The target is an HTH hxlR-type domain-containing protein from Actinomycetes, and the sequence shown may be one domain of it. Proteins of this family are typically DNA-binding transcription regulators. Every structure here is modelled, and every effect on binding comes from a computed interface score; nothing has been measured.

Target sequence: MKEPLAADMFAGCAHVTPPIRIGDKWTAKIIRCLEAGPRRFSELRVPLIGVTPKVLTETLRAMERDGLVTRTVHAEIPLRVEYELTALGRTLLEPMAACCAWTAAHLPDLLAARDLYEGAADQ

Starting binder, a 79-residue minibinder: SDAETVRALLRAAFGGEEYDPFDFDSEDDLLTILGEPEMQEALAKASPEDQQEAIDAVRSGDPAALRRAIAILIRYKRQ

Backbone model:
């Protein structure tokens, strides 16, 4: 027999703020972009197709606020502004890899299910 | 205004409205603009005096100084 769900099953989760918000795909991609070391703003824009400079700036600022990245300004010639994962930020690489692996394995099945659902709903 | 002048210069230099929503009183937003590859190429061509002004602006973090540095460097991008 299946046990009833406990009313307090998420009591321990109340104090954990997830670092990745629903619908914010840029944070996860930025973490992956920074795996090998520091990157300039313009380097991050290369693989982040469709991101605007404003959205990227806001996302990086939020990640800095959450302690996931640090920004370093090298006031010399050439001027360099670089972003780097903190130790905390690097702990997200493994969860991100697991999410990417799931997506690679199952996205076609998810999309097929959506197509069937939408076709059935039209009936 | 100084912010509106710099916004117009950026629109002309980058061929669009990409930086129009930026906060031109924000050090972070202005540093993002200065770090663009084309701005760094302009910095490399700039006179020693203009290079030093840009470096000083970055060290200060003062938005007015940063806006002035951007305006100066756009001139060199056209050259």
């Amino acid at each position: 027999m299946k046990e009833p769900l406990a009313a307090d099953m998420f009591a321990g989760c109340a104090h954990v703020t997830p670092p990745i918000r629903i619908g914010d795909k840029w944070t996860a991609k930025i973490i992956r972009c920074l795996e090998a070391g520091p990157r300039r703003f313009s380097e991050l824009r290369v693989p982040l197709i469709g991101v605007t400079p404003k959205v990227l700036t806001e996302t990086l600022r939020a990640m800095e606020r959450d302690g996931l990245v640090t920004r370093t300004v090298h006031a010399e010639i050439p001027l360099r502004v670089e972003y780097e994962l903190t130790a905390l930020g690097r702990t997200l690489l493994e969860p991100m890899a697991a999410c990417c692996a799931w997506t690679a394995a199952h996205l076609p099945d998810l999309l097929a299910a959506r197509d069937l659902y939408e076709g059935a709903a039209d009936q | 205004s100084d912010a509106e002048t710099v916004r117009a210069l950026l629109r002309a230099a980058f061929g669009g409205e990409e930086y129009d929503p930026f906060d031109f009183d924000s050090e972070d937003d202005l540093l993002t603009i200065l770090g663009e590859p084309e701005m760094q190429e302009a910095l490399a061509k700039a006179s020693p005096e203009d290079q030093q002004e840009a470096i000083d602006a970055v060290r200060s973090g003062d938005p007015a100084a940063l806006r002035r540095a951007i305006a100066i460097l756009i001139r060199y991008k056209r050259q």

The site on the target combines three kinds of surface. Its helices supply F41, S42, R45, P53, K54, T57 and R61; its strands supply R71, V73, R80, V81 and Y83; and a loop supplies A75, I77, P78 and L79. It is therefore rich in positive charge, with greasy patches between the charges. The starting binder meets the charges with acids: E18 and E36 form salt bridges with the target's R45, D28 with R61 and R71, and D29 with K54 and R61. Its helices 3 and 4 cover the target's loop, mostly through L43, Q40, Q51, I55, V58 and R59.

The first step is R59→M, on helix 4 of the binder. R59 hydrogen-bonds through its side chain to the backbone of the target's A75 and also packs against that residue. It is through this replacement that the binder is modified, and its predicted affinity for the target falls. M59 makes only marginal contact with A75. Methionine is long but has no polar group to replace the hydrogen bond, which probably explains the loss. The parent sequence keeps R59.

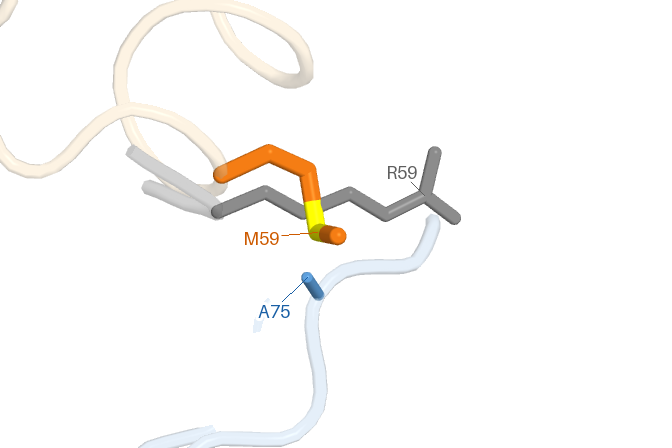
R59→M on the binder, with the old side chain in gray, the new one in orange and the target's A75 in blue. The close-ups each come from a single predicted structure, whose polar contacts are dashed; some don't hold up in repeat predictions, and the text doesn't count them.

Next comes G35→T, at the end of the binder's helix 2. Glycine has no side chain, and G35 has no lasting contact with the target. The G35→T variant's grip on the target is, by prediction, tighter than before. T35 now rests against the target's L79 and R80, and the binder's L43, which already touches I77, reaches L79 as well. A small side chain filling a previously unused spot is the likely reason. T35 enters the parent sequence.

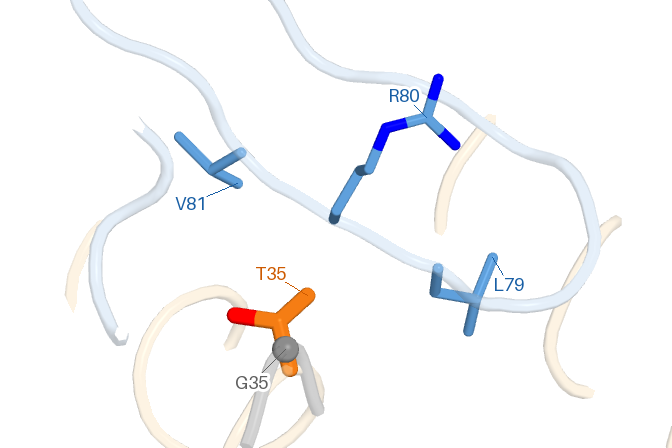
G35→T on the binder, beside the target's L79, R80 and V81.

The following step makes three changes at once, L34→G/E36→W/L43→Y. In the parent sequence, L34 on helix 2 packs against the target's L79, E36 in the next loop pairs with R45, and L43 on helix 3 covers I77 and L79. With L34→G/E36→W/L43→Y applied, binding to the target is presumably much reduced. The model settles on no reliable placement for this variant, so its new contacts can't be read. The set removes a greasy side chain and an acid and adds two bulky aromatics, and nothing here separates their effects. The parent sequence is unchanged.

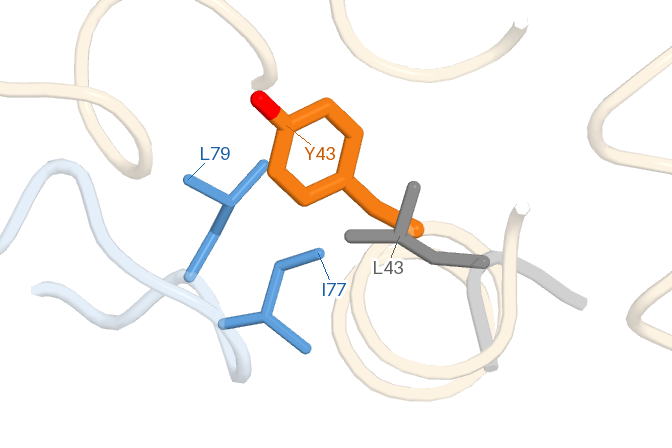
L43→Y on the binder, laid onto the earlier design's pose, near the target's I77 and L79.

P37→M replaces the proline that opens the binder's helix 3, where it packs against the target's S42. Scored the P37→M variant; predicted verdict, strongly detrimental. The binding pose is no longer dependable, so what M37 would touch is unknown. Proline is rigid and methionine flexible, so the change may disturb the turn into helix 3 as much as the contact itself. P37 stays.

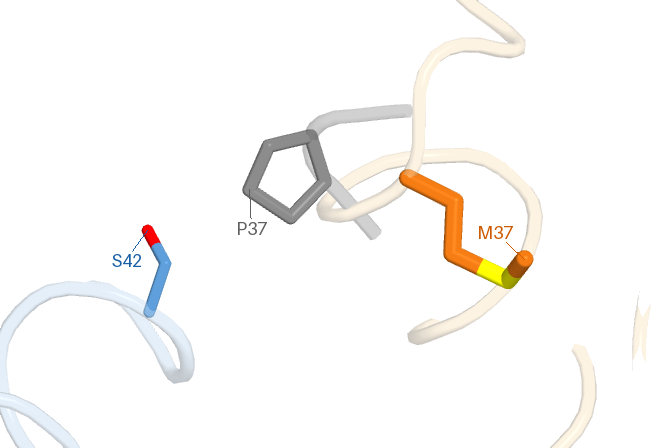
P37→M on the binder, with the target's S42.

E36→D/I55→V shortens two side chains. E36 forms its salt bridge with the target's R45, while I55 on helix 4 packs against I77. In this model, E36→D/I55→V appears to leave the binder better at binding the target. D36 has no steady contact with the target, so the bridge from this position is gone, though the binder's E18 still pairs with R45. V55 keeps its place against I77. The contacts don't explain the gain, and the pair can't be split to say which member matters. Both replacements are carried forward.

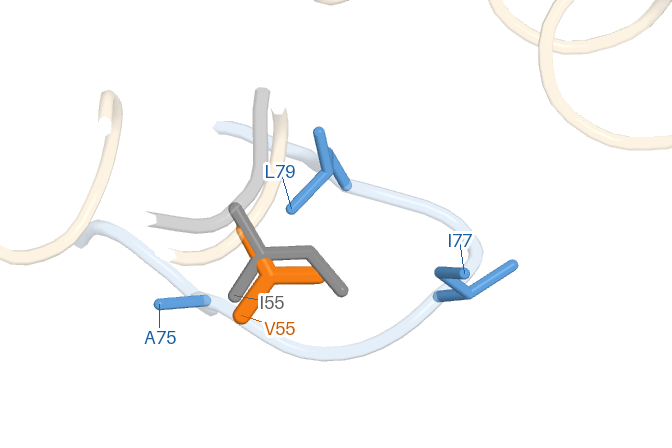
I55→V on the binder, near the target's A75, I77 and L79.

R59→D returns to helix 4, where R59 still hydrogen-bonds to the backbone of the target's A75 and packs on it. Flag on R59→D: possible affinity loss, by the model's estimate. D59 still lies against A75, but the hydrogen bond is absent. Aspartate is much shorter than arginine and carries the opposite charge; as with methionine at this position, losing the hydrogen bond is the simplest explanation. The parent sequence retains R59.

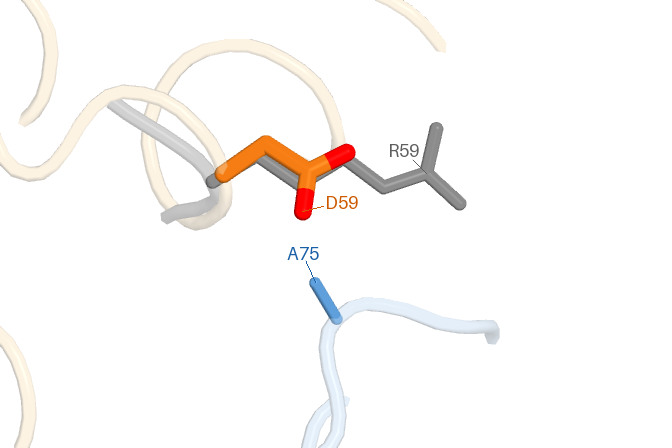
R59→D on the binder, beside the target's A75.

L43→R/A54→G changes neighbouring parts of helices 3 and 4. L43 packs on the target's I77 and L79, and A54 makes only slight contact with L79. It is through this pair that the binder is modified, and its predicted affinity for the target falls steeply. No trustworthy pose emerges to show where R43 or G54 would sit. Placing a positive charge among greasy neighbours is a plausible cause, but glycine can also loosen a helix, and the two effects are not separated. Neither replacement is kept.

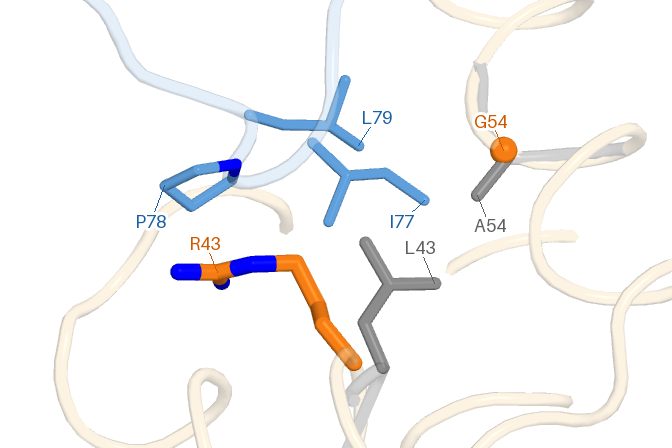
L43→R/A54→G on the binder, laid onto the earlier design's pose, near the target's I77, P78 and L79.

P21→K/L43→N pairs a loop change with another at position 43. P21 packs against the target's K54; L43 has the same two partners, I77 and L79. The P21→K/L43→N variant's grip on the target is predicted to be far looser than before. Again the arrangement at the interface is too uncertain to interpret. K21 would bring a positive charge towards the lysine at K54, and N43 would put a polar group where leucine meets greasy side chains. Either could contribute. The parent sequence stands.

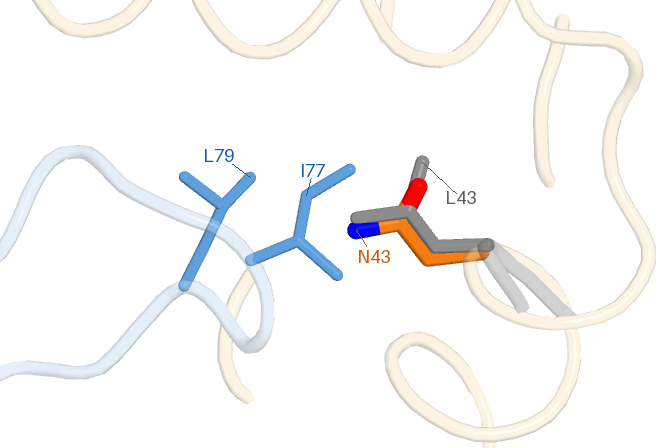
L43→N on the binder, laid onto the earlier design's pose, with the target's I77 and L79.

Y19→F/L43→V/A54→G is gentler on paper. Y19 in the loop packs against the target's P53, L43 covers I77 and L79, and A54 grazes L79. With Y19→F/L43→V/A54→G applied, binding to the target is presumably much reduced. The model cannot place the variant firmly, so there are no new contacts to compare. Valine is still greasy but smaller than leucine, which may leave the target's loop less well covered; the glycine and the lost tyrosine hydroxyl remain equally open as causes. All three positions revert.

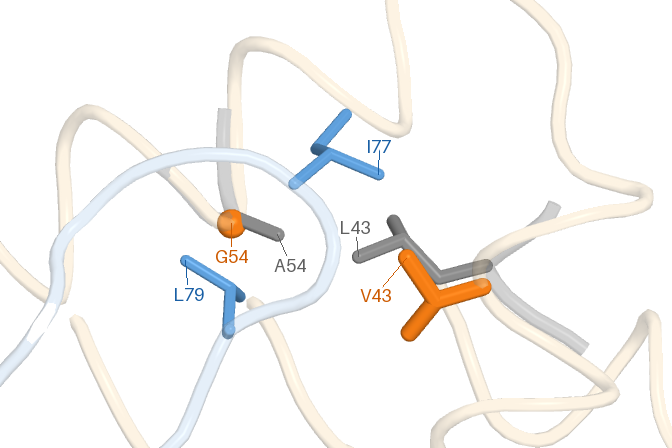
L43→V/A54→G on the binder, laid onto the earlier design's pose, near the target's I77 and L79.

E18→F/L31→Y puts aromatics at two contact positions. E18 in the loop pairs with the target's R45 and packs on P53, while L31 on helix 2 packs on V73. Scored the E18→F/L31→Y variant; predicted verdict, strongly detrimental. The pose is not reliable enough to locate either new side chain. Phenylalanine cannot form a salt bridge with R45, and tyrosine is larger than leucine, so each is a candidate cause. The parent sequence remains in place.

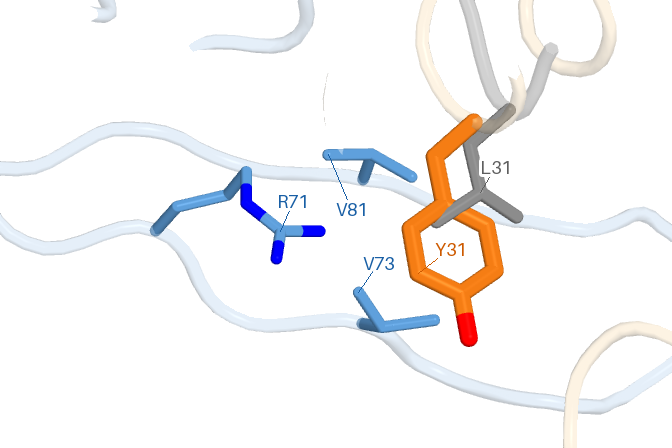
L31→Y on the binder, near the target's R71, V73 and V81.

E27→Y/L31→E stays on helix 2. E27 has no steady contact with the target; L31 packs on V73. In this model, E27→Y/L31→E appears to leave the binder much worse at binding the target. Where the new residues would lie is unclear. A charged glutamate is a poor partner for the greasy V73, which makes L31→E a reasonable suspect, though E27→Y is not cleared. Both positions stay as they were.

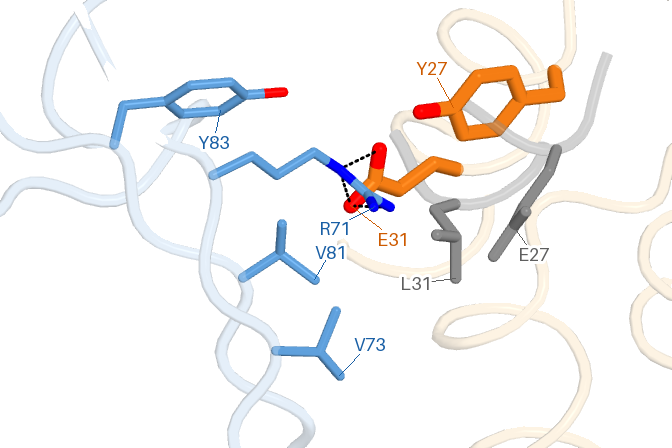
E27→Y/L31→E on the binder, near the target's R71, V73, V81 and Y83.

A3→P/D28→N/T32→V touches helix 1 once and helix 2 twice. A3 has no steady contact with the target. D28 forms salt bridges with R61 and R71 and packs on R71, but it also lies close to the target's E64, a like charge. T32 packs on F41. Flag on A3→P/D28→N/T32→V: possible affinity gain, again only as computed. P3 still has no steady contact, and N28 just brushes T57, R61, R71 and Y83. V32 packs on both F41 and T57. The added greasy contact at V32 may help, and removing the charge at position 28 ends its repulsion from E64 at the cost of two salt bridges. No single replacement can take the credit. All three join the parent sequence.

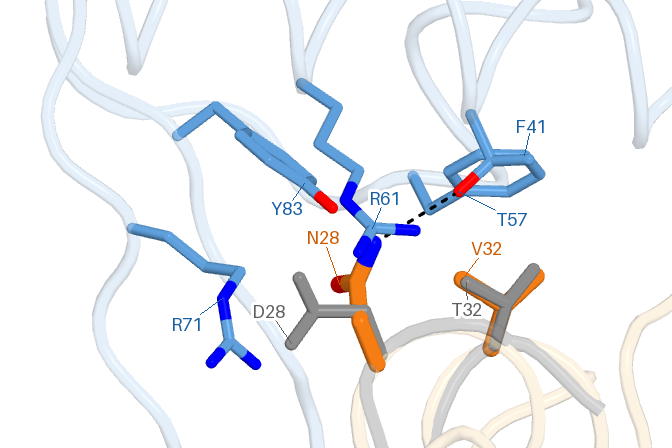
D28→N/T32→V on the binder, with the target's F41, T57, R61, R71 and Y83.

F22→E/V32→Y/T35→Y revisits two recently changed positions. F22 in the loop packs on the target's P53, K54 and T57, V32 on F41 and T57, and T35 on L79 and R80. It is through these three replacements that the binder is modified, and its predicted affinity for the target falls steeply. The model offers no settled interface to inspect. Two tyrosines need far more room than valine and threonine, so crowding is likely, but the loss of greasy F22 could matter just as much. The parent sequence holds.

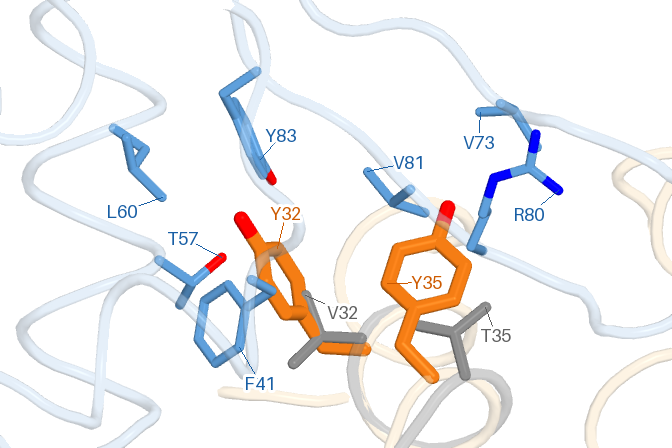
V32→Y/T35→Y on the binder, laid onto the earlier design's pose, near the target's F41, T57, L60, V73, R80, V81 and Y83.

F22→W/Q40→N makes two comparatively conservative changes. F22 touches P53, K54 and T57 as before, and Q40 on helix 3 packs on L79 and hydrogen-bonds through its side chain to that residue's backbone. The F22→W/Q40→N variant's grip on the target is predicted to be far looser than before. This time the contacts can be followed. N40 keeps the hydrogen bond to L79 and packs on P78, but W22 has no steady contact. Around it, E18 loses R45 and P53, and P21 loses K54; in exchange, the binder's E17 pairs with R45 and D29 hydrogen-bonds to T57. The larger tryptophan probably doesn't fit where phenylalanine did, and the loop appears to shift with it. The parent sequence keeps F22 and Q40.

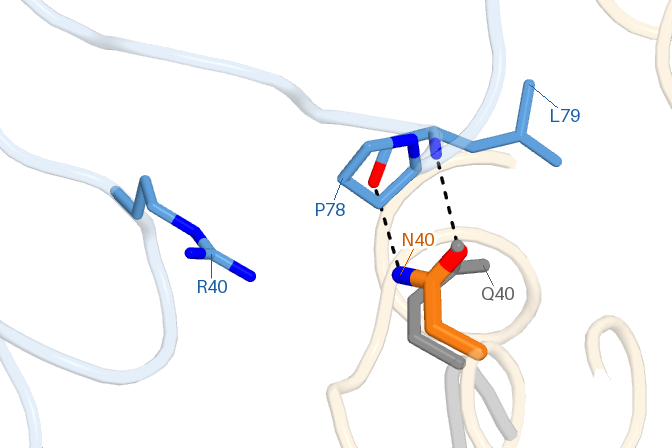
Q40→N on the binder, near the target's R40, P78 and L79.

L34→T is a single replacement on helix 2, where L34 packs against the target's L79. With L34→T applied, binding to the target is presumably much reduced. No confident contacts can be assigned to T34. Threonine is smaller and more polar than leucine, so it probably covers L79 less well. L34 is retained.

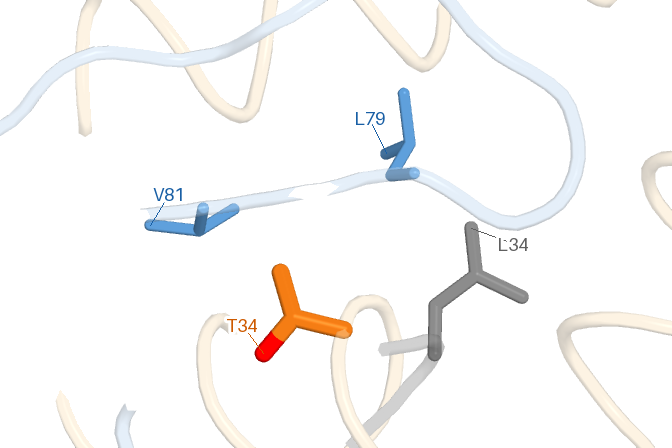
L34→T on the binder, with the target's L79 and V81.

F22→D/T35→W/V55→L alters three contact positions together. F22 packs on the target's P53, K54 and T57, T35 on L79 and R80, and V55 on I77. Scored the F22→D/T35→W/V55→L variant; predicted verdict, strongly detrimental. The new side chains have no dependable positions. Aspartate gives up the greasy surface of phenylalanine, and tryptophan is much bulkier than threonine; either could be responsible, and V55→L can't be judged separately. None of the three is adopted.

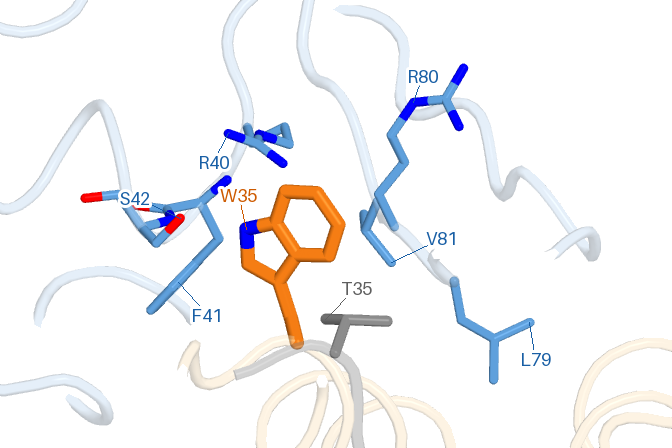
T35→W on the binder, laid onto the earlier design's pose, near the target's R40, F41, S42, L79, R80 and V81.

The best design overall is therefore the parent sequence carrying A3→P, D28→N, T32→V, G35→T, E36→D and I55→V. It is predicted to bind far better than the starting binder, with a confidently modelled interface.

Final binder: SDPETVRALLRAAFGGEEYDPFDFDSENDLLVILTDPEMQEALAKASPEDQQEAVDAVRSGDPAALRRAIAILIRYKRQ

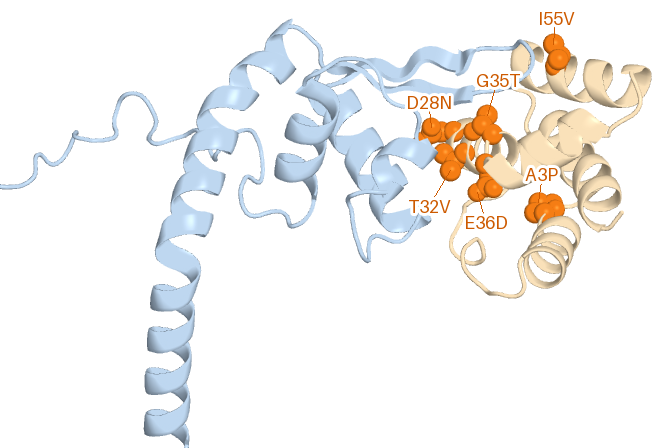
The whole modelled complex, with the target in pale blue, the binder in pale orange and the side chains that differ from the start shown as orange spheres.

Taken together, the predictions favor a binder that covers the target's loop with greasy side chains, reserves polar groups for a few specific partners, and keeps helix 2 slim. At position 34 leucine is wanted against L79; threonine alone is enough to cost a great deal. Position 43 also seems to need leucine, over I77 and L79: tyrosine, arginine, asparagine and valine all accompany large losses, though always alongside other changes. Position 59 wants a side chain that can reach the backbone of A75 and hydrogen-bond to it, as arginine does and neither methionine nor aspartate does here. Proline at 37 is best left alone.

On helix 2, small side chains serve well at 32 and 35. Valine and threonine sit in the best design, while the larger aromatics tried there come only in failing combinations. Leucine at 31, against V73, is the prudent choice, with the same reservation. In the loop, phenylalanine at 22 fits P53, K54 and T57, and replacements with acids or tryptophan all coincide with heavy predicted losses.

For charge, an acid at 18 to meet R45 and another at 29 to meet K54 are worth keeping, but more acid is not automatically better: the best design does without the salt bridges from 28 and 36. What to avoid is extra bulk on helix 2, polar or charged groups facing I77, L79 or V73, and several changes at once to contacts that already work, since those leave both the interface and its lessons hard to read.